# Fitting a minibinder to an FtsK gamma domain

The target is an FtsK gamma domain-containing protein from Betaproteobacteria, and the sequence used here may be just one domain of it. Its binding site combines helical surface with neighboring loops, and mixes polar and positively charged side chains with a few nonpolar ones.

Target sequence: MIRGHDIDESIKGSRLDPLYQEARDLVLKGRHASISMVQRHLRIGYNHAARLLEAMEGDILGPQNASGVRQFLSTVTPPAAADRRTS

The starting design, an 87-residue minibinder: SEEEDYTEDEILDILDNGATLIKKGKFTPEMVKKIAKLLGLDVDKVKKAADKVLKAVKNGDDDEESDEIFDNFKKDILEEVKKKKKG

Folding the sequences together gives this model.
């Protein structure tokens, strides 16, 4: 039941991957960059999920730290209700 | 959601992050120790599991073969965590 076999290898796991947006939305909704979460929800293999998360670096995630954790980019974090009222 | 203990999803995240560092050649003995301490496991058990992943990466296994190795890494560590909590 693994999806993604029909995805062109040249774009598989990249930002051009048809599954990229779905993976990105899962990560944003969960506030959590989890390979296993993406694997489970999209029903894709480990390496495919890992590549999709890596592709999110510079989009919604920062680079891996020494523990392998990626933080959300501050530019992607919704403004803390700043759009509610401005001068 | 149980206080004090990592959930299965949190454990999987820790292991996924570690595995991606192994793939990038950033595997360190200190990361193995940190994972073992974090999960309450014997360092040797974590190291043995990580060495299987490292060997697959160095052999250049394709994504389909290495997917199984990564999935087994996570499964094996989760089983050890469950045994440790009841032992």
């Amino acid at each position: 039941m693994i999806r993604g076999h029909d995805i062109d290898e040249s774009i598989k796991g990249s930002r051009l991957d048809p599954l990229y947006q779905e993976a990105r939305d899962l990560v944003l909704k969960g506030r959590h960059a989890s390979i296993s979460m993406v694997q489970r929800h999209l029903r894709i293999g480990y390496n495919h999920a890992a590549r999709l998360l890596e592709a999110m670096e510079g989009d919604i995630l920062g680079p891996q730290n020494a523990s392998g954790v990626r933080q959300f980019l501050s530019t992607v974090t919704p403004p803390a209700a700043a759009d509610r009222r401005t001068s | 959601s149980e206080e004090e203990d990592y959930t299965e999803d949190e454990i999987l995240d820790i292991l996924d992050n570690g595995a991606t560092l192994i793939k990038k050649g950033k595997f360190t003995p200190e990361m193995v120790k940190k994972i073992a301490k974090l999960l309450g496991l014997d360092v040797d058990k974590v190291k043995k599991a990580a060495d299987k992943v490292l060997k697959a990466v160095k052999n250049g296994d394709d994504d389909e073969e290495s997917d199984e190795i990564f999935d087994n890494f996570k499964k094996d560590i989760l089983e050890e965590v469950k045994k440790k909590k009841k032992g």

Every structure and outcome here reflects what a structure prediction model expects, and none comes from an experiment.

The binder meets the target with two helices. Helix 1 runs from the target's Arg40 past Ile35 and Ser36 to the loop spanning Gln64 to Arg70, while helix 4 lies against the target's Gln39, Tyr46, Asn47 and Arg51. Each variant is built on the current lead, initially the starting design, and compared with it. Changes come in pairs, so neither can be credited or blamed alone.

## The two contact helices

The first variant combines p.Lys24Asp and p.Lys74Glu, and is a far poorer predicted binder. In the lead, Lys24 on helix 1 hydrogen bonds to the target's Gln64, and Lys74 on helix 4 to the target's Ser36 and Gln39. The variant cannot be placed reliably on the target, plausibly because acids cannot replace lysines as hydrogen bond donors.

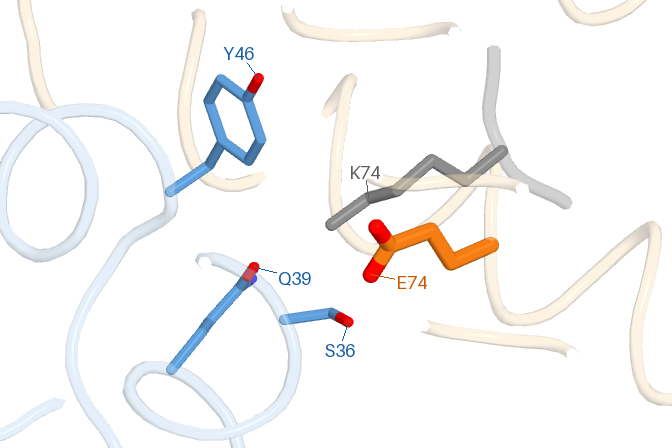
The p.Lys74Glu change beside target Ser36, Gln39 and Tyr46, with the old side chain gray, the new one orange and target residues blue. Each close-up shows one of several predicted models, with close polar atoms joined by dashes; the text goes by what most predictions agree on, which may be fewer bonds.

With p.Asp13Ser and p.Phe70Lys, computed binding drops steeply. The binder's Asp13 only grazes the target's His32 and Ser34, but its Phe70 rests on the target's Tyr46. No dependable complex emerges, and putting a charge against that aromatic ring is one likely cost.

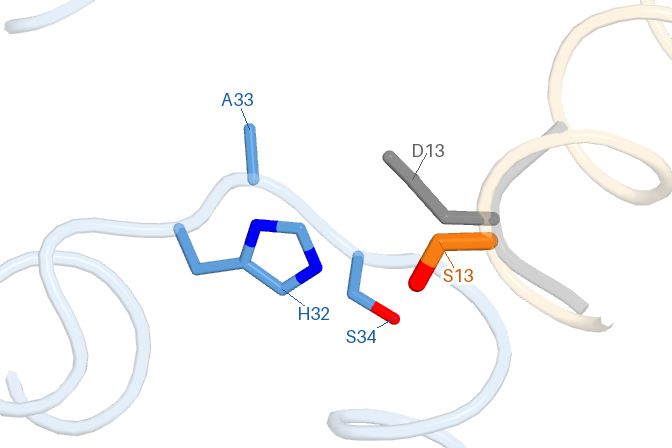
The p.Asp13Ser change, overlaid on the earlier pose, near target His32, Ala33 and Ser34.

Pairing p.Asn17Gln with p.Leu21Ala gives a poorer predicted binder. The original helix 1 residues cover the target's Ser67, Gly68 and Val69, whereas neither replacement keeps a steady contact. The binder's Thr20 also loses its hydrogen bond to target Gln64. New contacts with the target's Ile35 and Tyr46 apparently do not make up for releasing this loop.

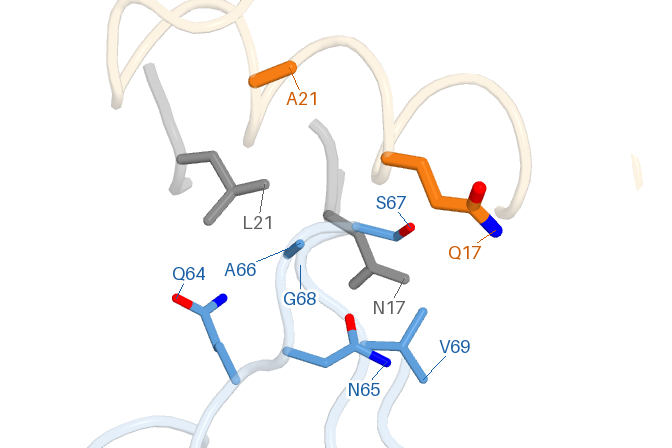
The p.Asn17Gln and p.Leu21Ala changes along the target loop from Gln64 to Val69.

## Around the target's Tyr46 and Asn47

Next come p.Ala19Gly and p.Phe70Met, and computed binding goes up. The binder's Gly19, like the alanine, hardly reaches target Tyr46, and Met70 sits against that ring as phenylalanine did. What is new is that the binder's Asp16 packs against the tyrosine and Thr20 forms a backbone hydrogen bond with it. A smaller residue and a more flexible one may let helix 1 settle closer. This becomes the current lead.

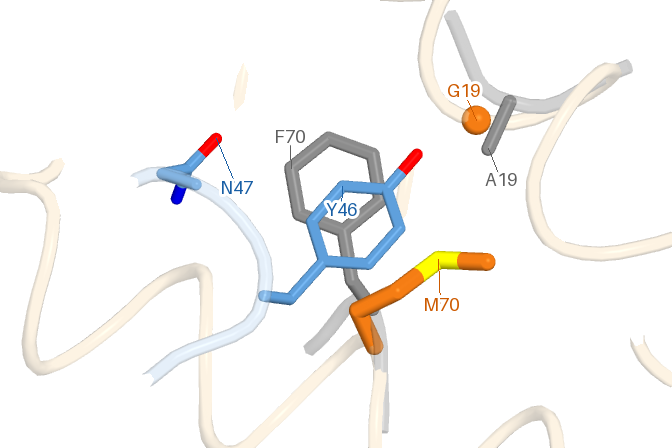
The p.Phe70Met and p.Ala19Gly changes around target Tyr46 and Asn47.

The variant with p.Leu12Met and p.Asp16Leu is a much poorer predicted binder, with no trustworthy pose. The binder's Leu12 leans on target Ser36, while Asp16 hydrogen bonds to that serine's side chain and backbone. Leucine at 16 is similar in size to aspartate, but its side chain can make neither bond, which probably matters.

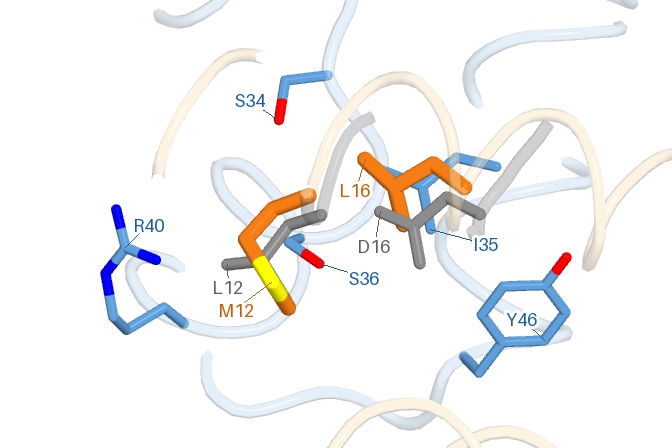
The p.Asp16Leu and p.Leu12Met changes, overlaid on the earlier pose, near target Ile35, Ser36, Arg40 and Tyr46.

On helix 4, p.Asp63Glu and p.Ser66Glu make a better predicted binder. The binder's Glu63 keeps the salt bridge to target Arg51 and the packing on target Asn47, though a backbone hydrogen bond to Asn47 goes, as does binder Asp67's packing there. Glu66 hydrogen bonds to that asparagine just as serine did. The contacts do not explain the gain, although extra negative charge may suit this arginine-bearing site. Both changes join the current lead.

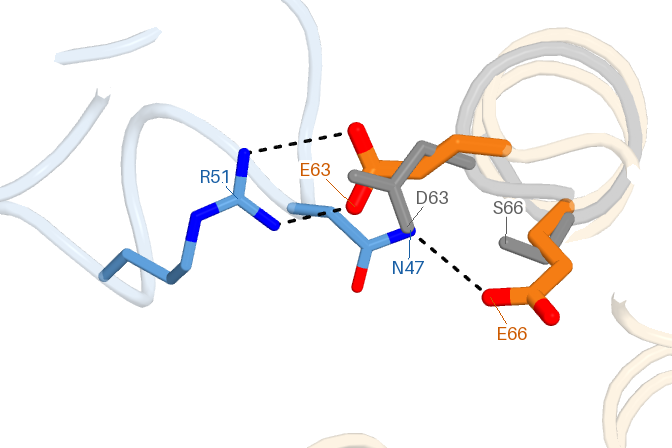
The p.Asp63Glu and p.Ser66Glu changes beside target Asn47 and Arg51.

Computed binding falls sharply with p.Asp16Trp and p.Gly19Leu. Both new side chains pack on target Tyr46, and Trp16 hydrogen bonds to target Gln39. However, the aspartate's bonds to target Ser36 vanish, the binder's Lys74 loses both its partners, and its Glu63 ends up near the target's like-charged Glu9. The added bulk seems to displace a polar network worth more than the new packing.

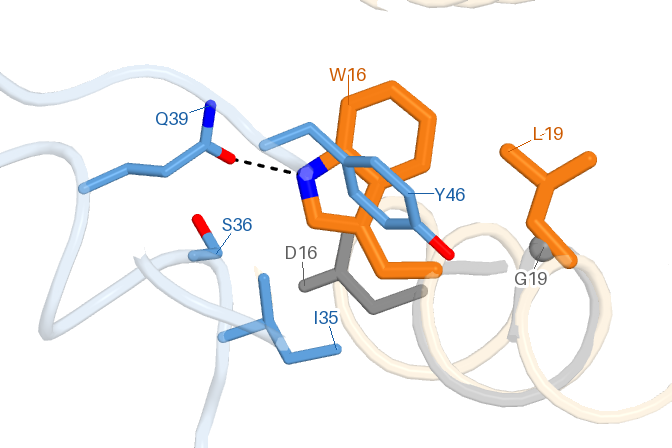
The p.Asp16Trp and p.Gly19Leu changes among target Ile35, Ser36, Gln39 and Tyr46.

Introducing p.Lys23Pro and p.Asp67Asn yields a far poorer predicted binder whose placement is uncertain. The binder's Lys23 only brushes target Asn47 in the lead, but proline could distort helix 1. Its Asp67 hydrogen bonds to the backbone of target Tyr46 and Asn47 at the start of a helix, where exposed amide groups tend to favor an acid over neutral asparagine.

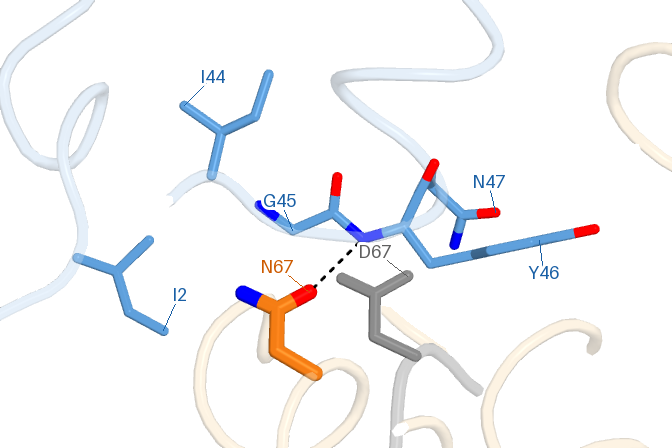
The p.Asp67Asn change near target Gly45, Tyr46 and Asn47.

For p.Glu66Asp with p.Met70Val, computed binding goes down a long way, and no reliable pose remains. The binder's Glu66 had bonded to target Asn47 and its Met70 had covered target Tyr46. Shorter reach is an incomplete explanation, since serine made the same bond from position 66. Valine may fit the ring badly, and both replacements are weaker helix formers.

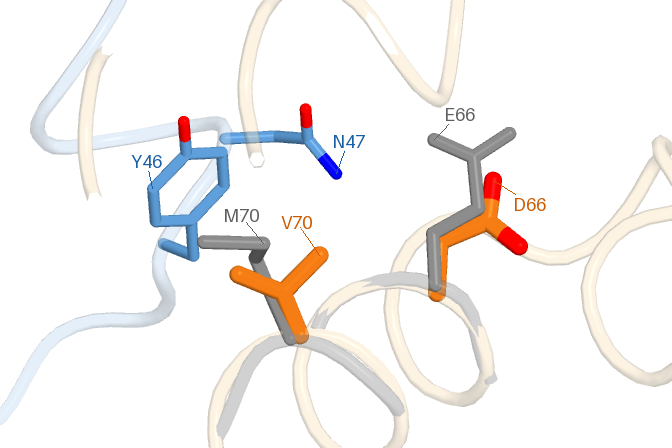
The p.Met70Val and p.Glu66Asp changes beside target Tyr46 and Asn47.

The combination of p.Met70Trp and p.Lys74His is also a much poorer predicted binder, without a convincing complex. Tryptophan may crowd target Tyr46, where methionine and phenylalanine both fit. Histidine may fall short of target Ser36 and Gln39, which the long lysine reaches together.

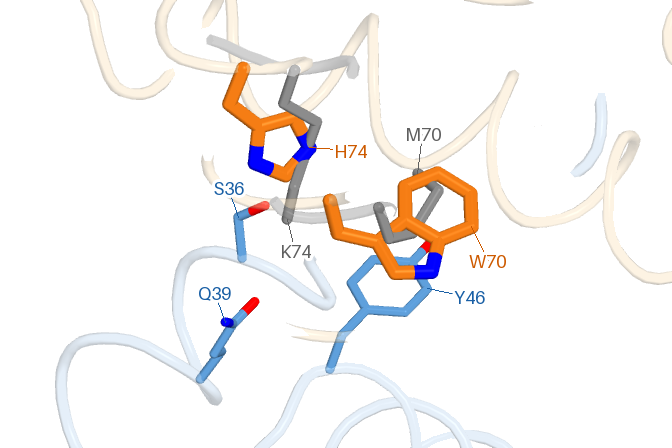
The p.Lys74His and p.Met70Trp changes near target Ser36, Gln39 and Tyr46.

## The scaffold and the edges of the site

With p.Glu2Pro in the binder's opening loop and p.Val32Leu in helix 2, computed binding rises. Neither position holds a steady target contact before or after, so the contacts offer no explanation, though an effect on the binder's own fold is possible. This variant takes over as the current lead.

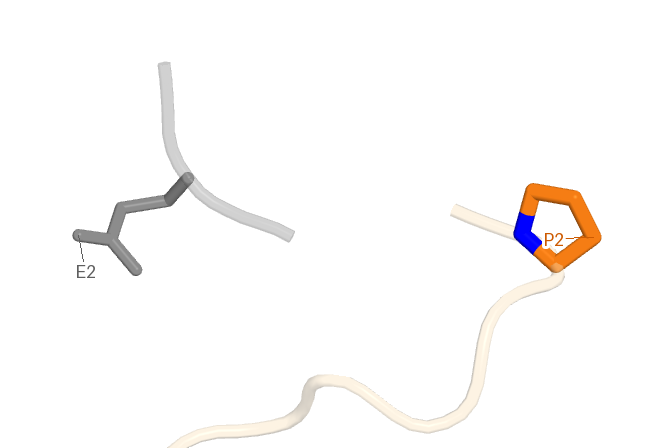
The p.Glu2Pro change, with the old binder overlaid on the new pose and no target residue close enough to draw.

Together, p.Leu12Phe and p.Lys24Glu produce a far poorer predicted binder. Phe12 touches target Ser36 as leucine did. The lead's Lys24, however, now forms a salt bridge with target Glu54 as well as bonding to Gln64, and glutamate keeps neither. The pose moves, and the binder's Thr20 and Leu21 lose their hold on the target loop. Although lysine sits near the like-charged target Arg70, its two partners appear to matter more.

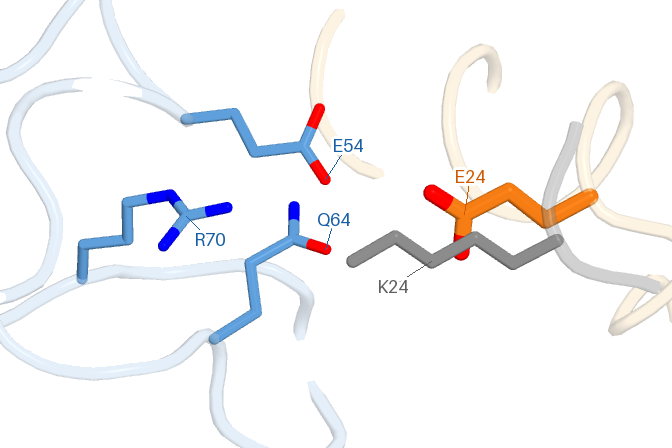
The p.Lys24Glu change among target Glu54, Gln64 and Arg70.

Computed binding goes down heavily for p.Leu21Arg plus p.Asp71Ser, leaving no credible pose. The binder's Leu21 had packed on target Ser67 and Gly68, and its Asp71 had hydrogen bonded to target Gln39. Arginine may be a poor cover for that loop, and serine may be too short for the glutamine.

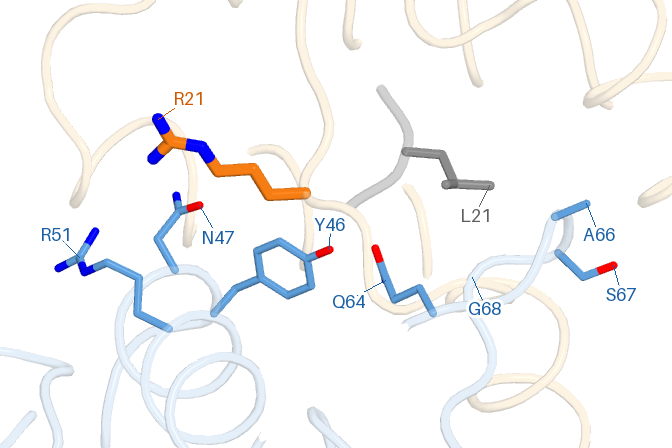
The p.Leu21Arg change, overlaid on the earlier pose, near target Gln64, Ala66, Ser67 and Gly68.

The variant carrying p.Lys24Met and p.Glu63Ser is a much poorer predicted binder and cannot be positioned with confidence. It removes the charges behind two salt bridges, to target Glu54 and Arg51 respectively. Methionine is nearly as long as lysine, which suggests that length alone is not enough here.

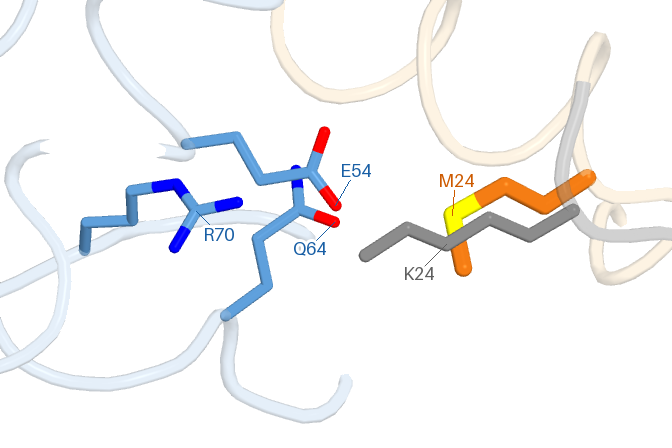
The p.Lys24Met change beside target Glu54, Gln64 and Arg70.

## Helix 1 and its neighbors across the site

With p.Thr20Trp and p.Met70Leu, computed binding goes down. Leu70 still lies against target Tyr46, and Trp20 keeps the backbone bond while spreading over target Tyr46, Asn47, Ala50 and Arg51. Yet both binder positions 20 and 24 lose their hydrogen bonds to target Gln64, and the binder's Lys23 comes near the positive target Arg51. More packing apparently fails to repay those costs.

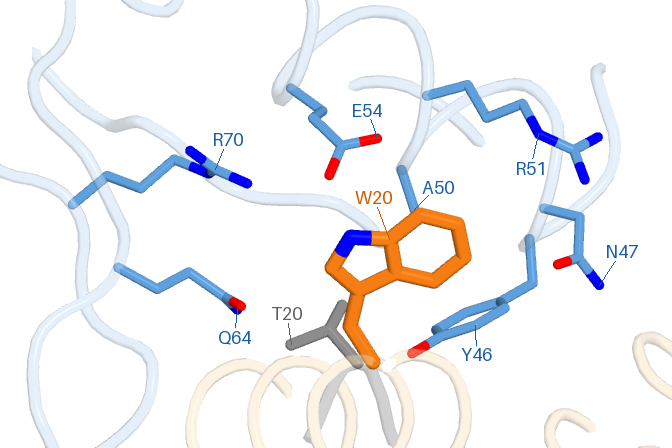
The p.Thr20Trp change among target Tyr46, Asn47, Ala50, Arg51 and Gln64.

Combining p.Asp13Met and p.Thr20Pro makes a far poorer predicted binder. By this stage the lead's Asp13 hydrogen bonds to target His32 and Ser34, while methionine merely rests on the histidine. Pro20 touches target Ile35 but gives up threonine's bonds to Tyr46 and Gln64. The binder's Asp16 also leaves the tyrosine for new contacts with target Ser34 to Ser36, perhaps because proline disturbs the helix.

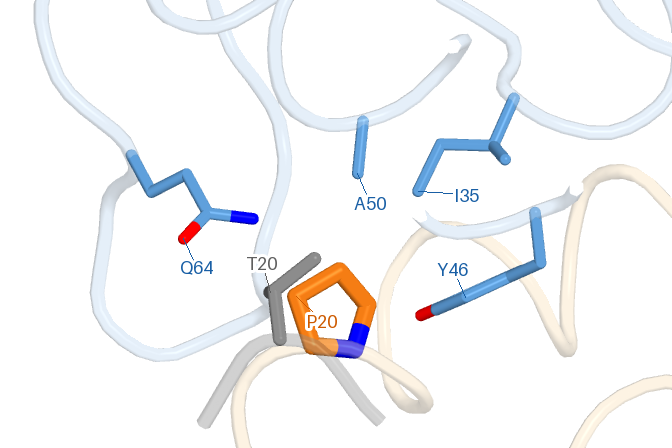
The p.Thr20Pro change near target Ile35, Tyr46, Ala50 and Gln64.

After p.Asp9Tyr and p.Thr20Ile, computed binding plunges and the pose is unresolved. Tyrosine cannot reproduce binder Asp9's salt bridge with target Arg40. Isoleucine shares threonine's branching but lacks the hydroxyl that presumably serves target Gln64.

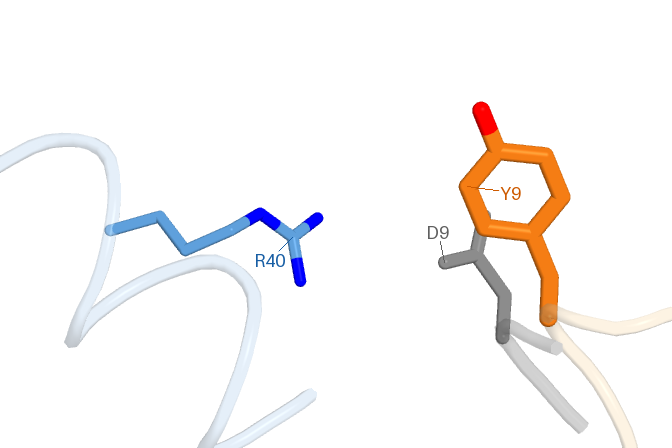
The p.Asp9Tyr change, overlaid on the earlier pose, beside target Arg40.

A variant with p.Leu12Ile and p.Glu66Lys is a much poorer predicted binder. The binder shifts, so that Ile12 meets target Tyr46 instead of Ser36, and Lys66 lacks glutamate's bond to target Asn47. Bonds from the binder's Asp16, Lys24 and Asp71 to target Ser36, Glu54 and Gln39 also break. A positive charge in the region of target Arg51 may contribute.

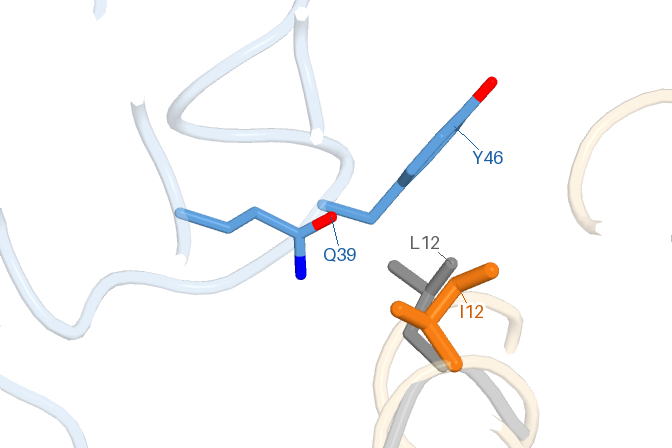
The p.Leu12Ile change, with the old binder overlaid on the new pose, near target Gln39 and Tyr46.

Computed binding goes far down with p.Thr20Lys and p.Asp67Gln, and no dependable arrangement is found. Lysine may be too long for threonine's place between target Tyr46 and Gln64. Glutamine, like asparagine earlier, removes the charge that binder Asp67 presents to the target's backbone.

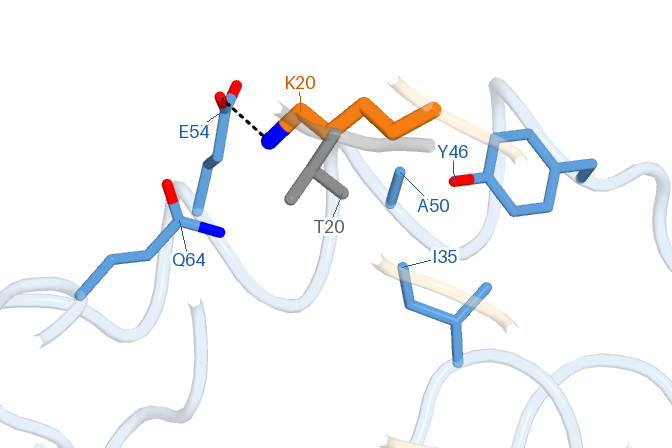
The p.Thr20Lys change among target Ile35, Tyr46, Ala50, Glu54 and Gln64.

## What this target wants

The best design carries p.Glu2Pro, p.Ala19Gly, p.Val32Leu, p.Asp63Glu, p.Ser66Glu and p.Phe70Met. It is a far better predicted binder than the start, with a confidently modelled interface.

Its sequence: SPEEDYTEDEILDILDNGGTLIKKGKFTPEMLKKIAKLLGLDVDKVKKAADKVLKAVKNGDDEEEEDEIMDNFKKDILEEVKKKKKG

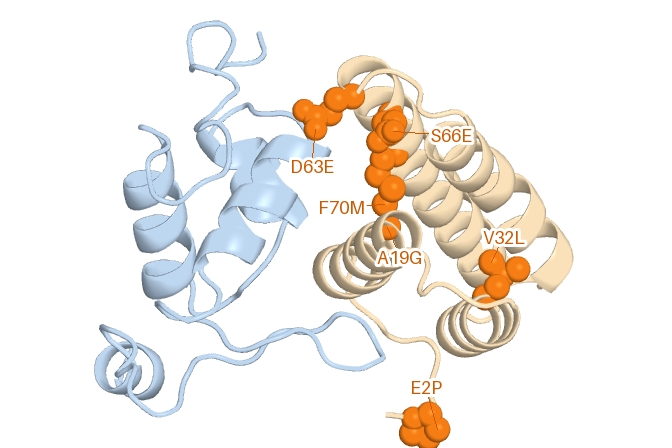
The whole final complex, with the target pale blue, the binder pale orange and side chains that differ from the start as orange spheres.

On helix 1, the predictions favor aspartates at 9, 13 and 16, facing the target's Arg40, its His32 and Ser34, and its Ser36, respectively. They favor Leu12 against target Ser36, a very small residue at 19, Thr20 between target Tyr46 and Gln64, Asn17 and Leu21 on the target loop, and Lys24 reaching target Glu54 and Gln64.

On helix 4, they favor glutamates at 63 and 66 by target Arg51 and Asn47, Asp67 against the target's backbone, and flexible, nonpolar Met70 on target Tyr46. The binder's Asp71 and Lys74 complete the network with target Gln39, and the lysine also reaches target Ser36.

With the caveat that every change had a partner, the predictions argue against neutralizing or reversing these charges, putting proline within helix 1, and trading hydrogen bonds for bulk at binder positions 16 and 20.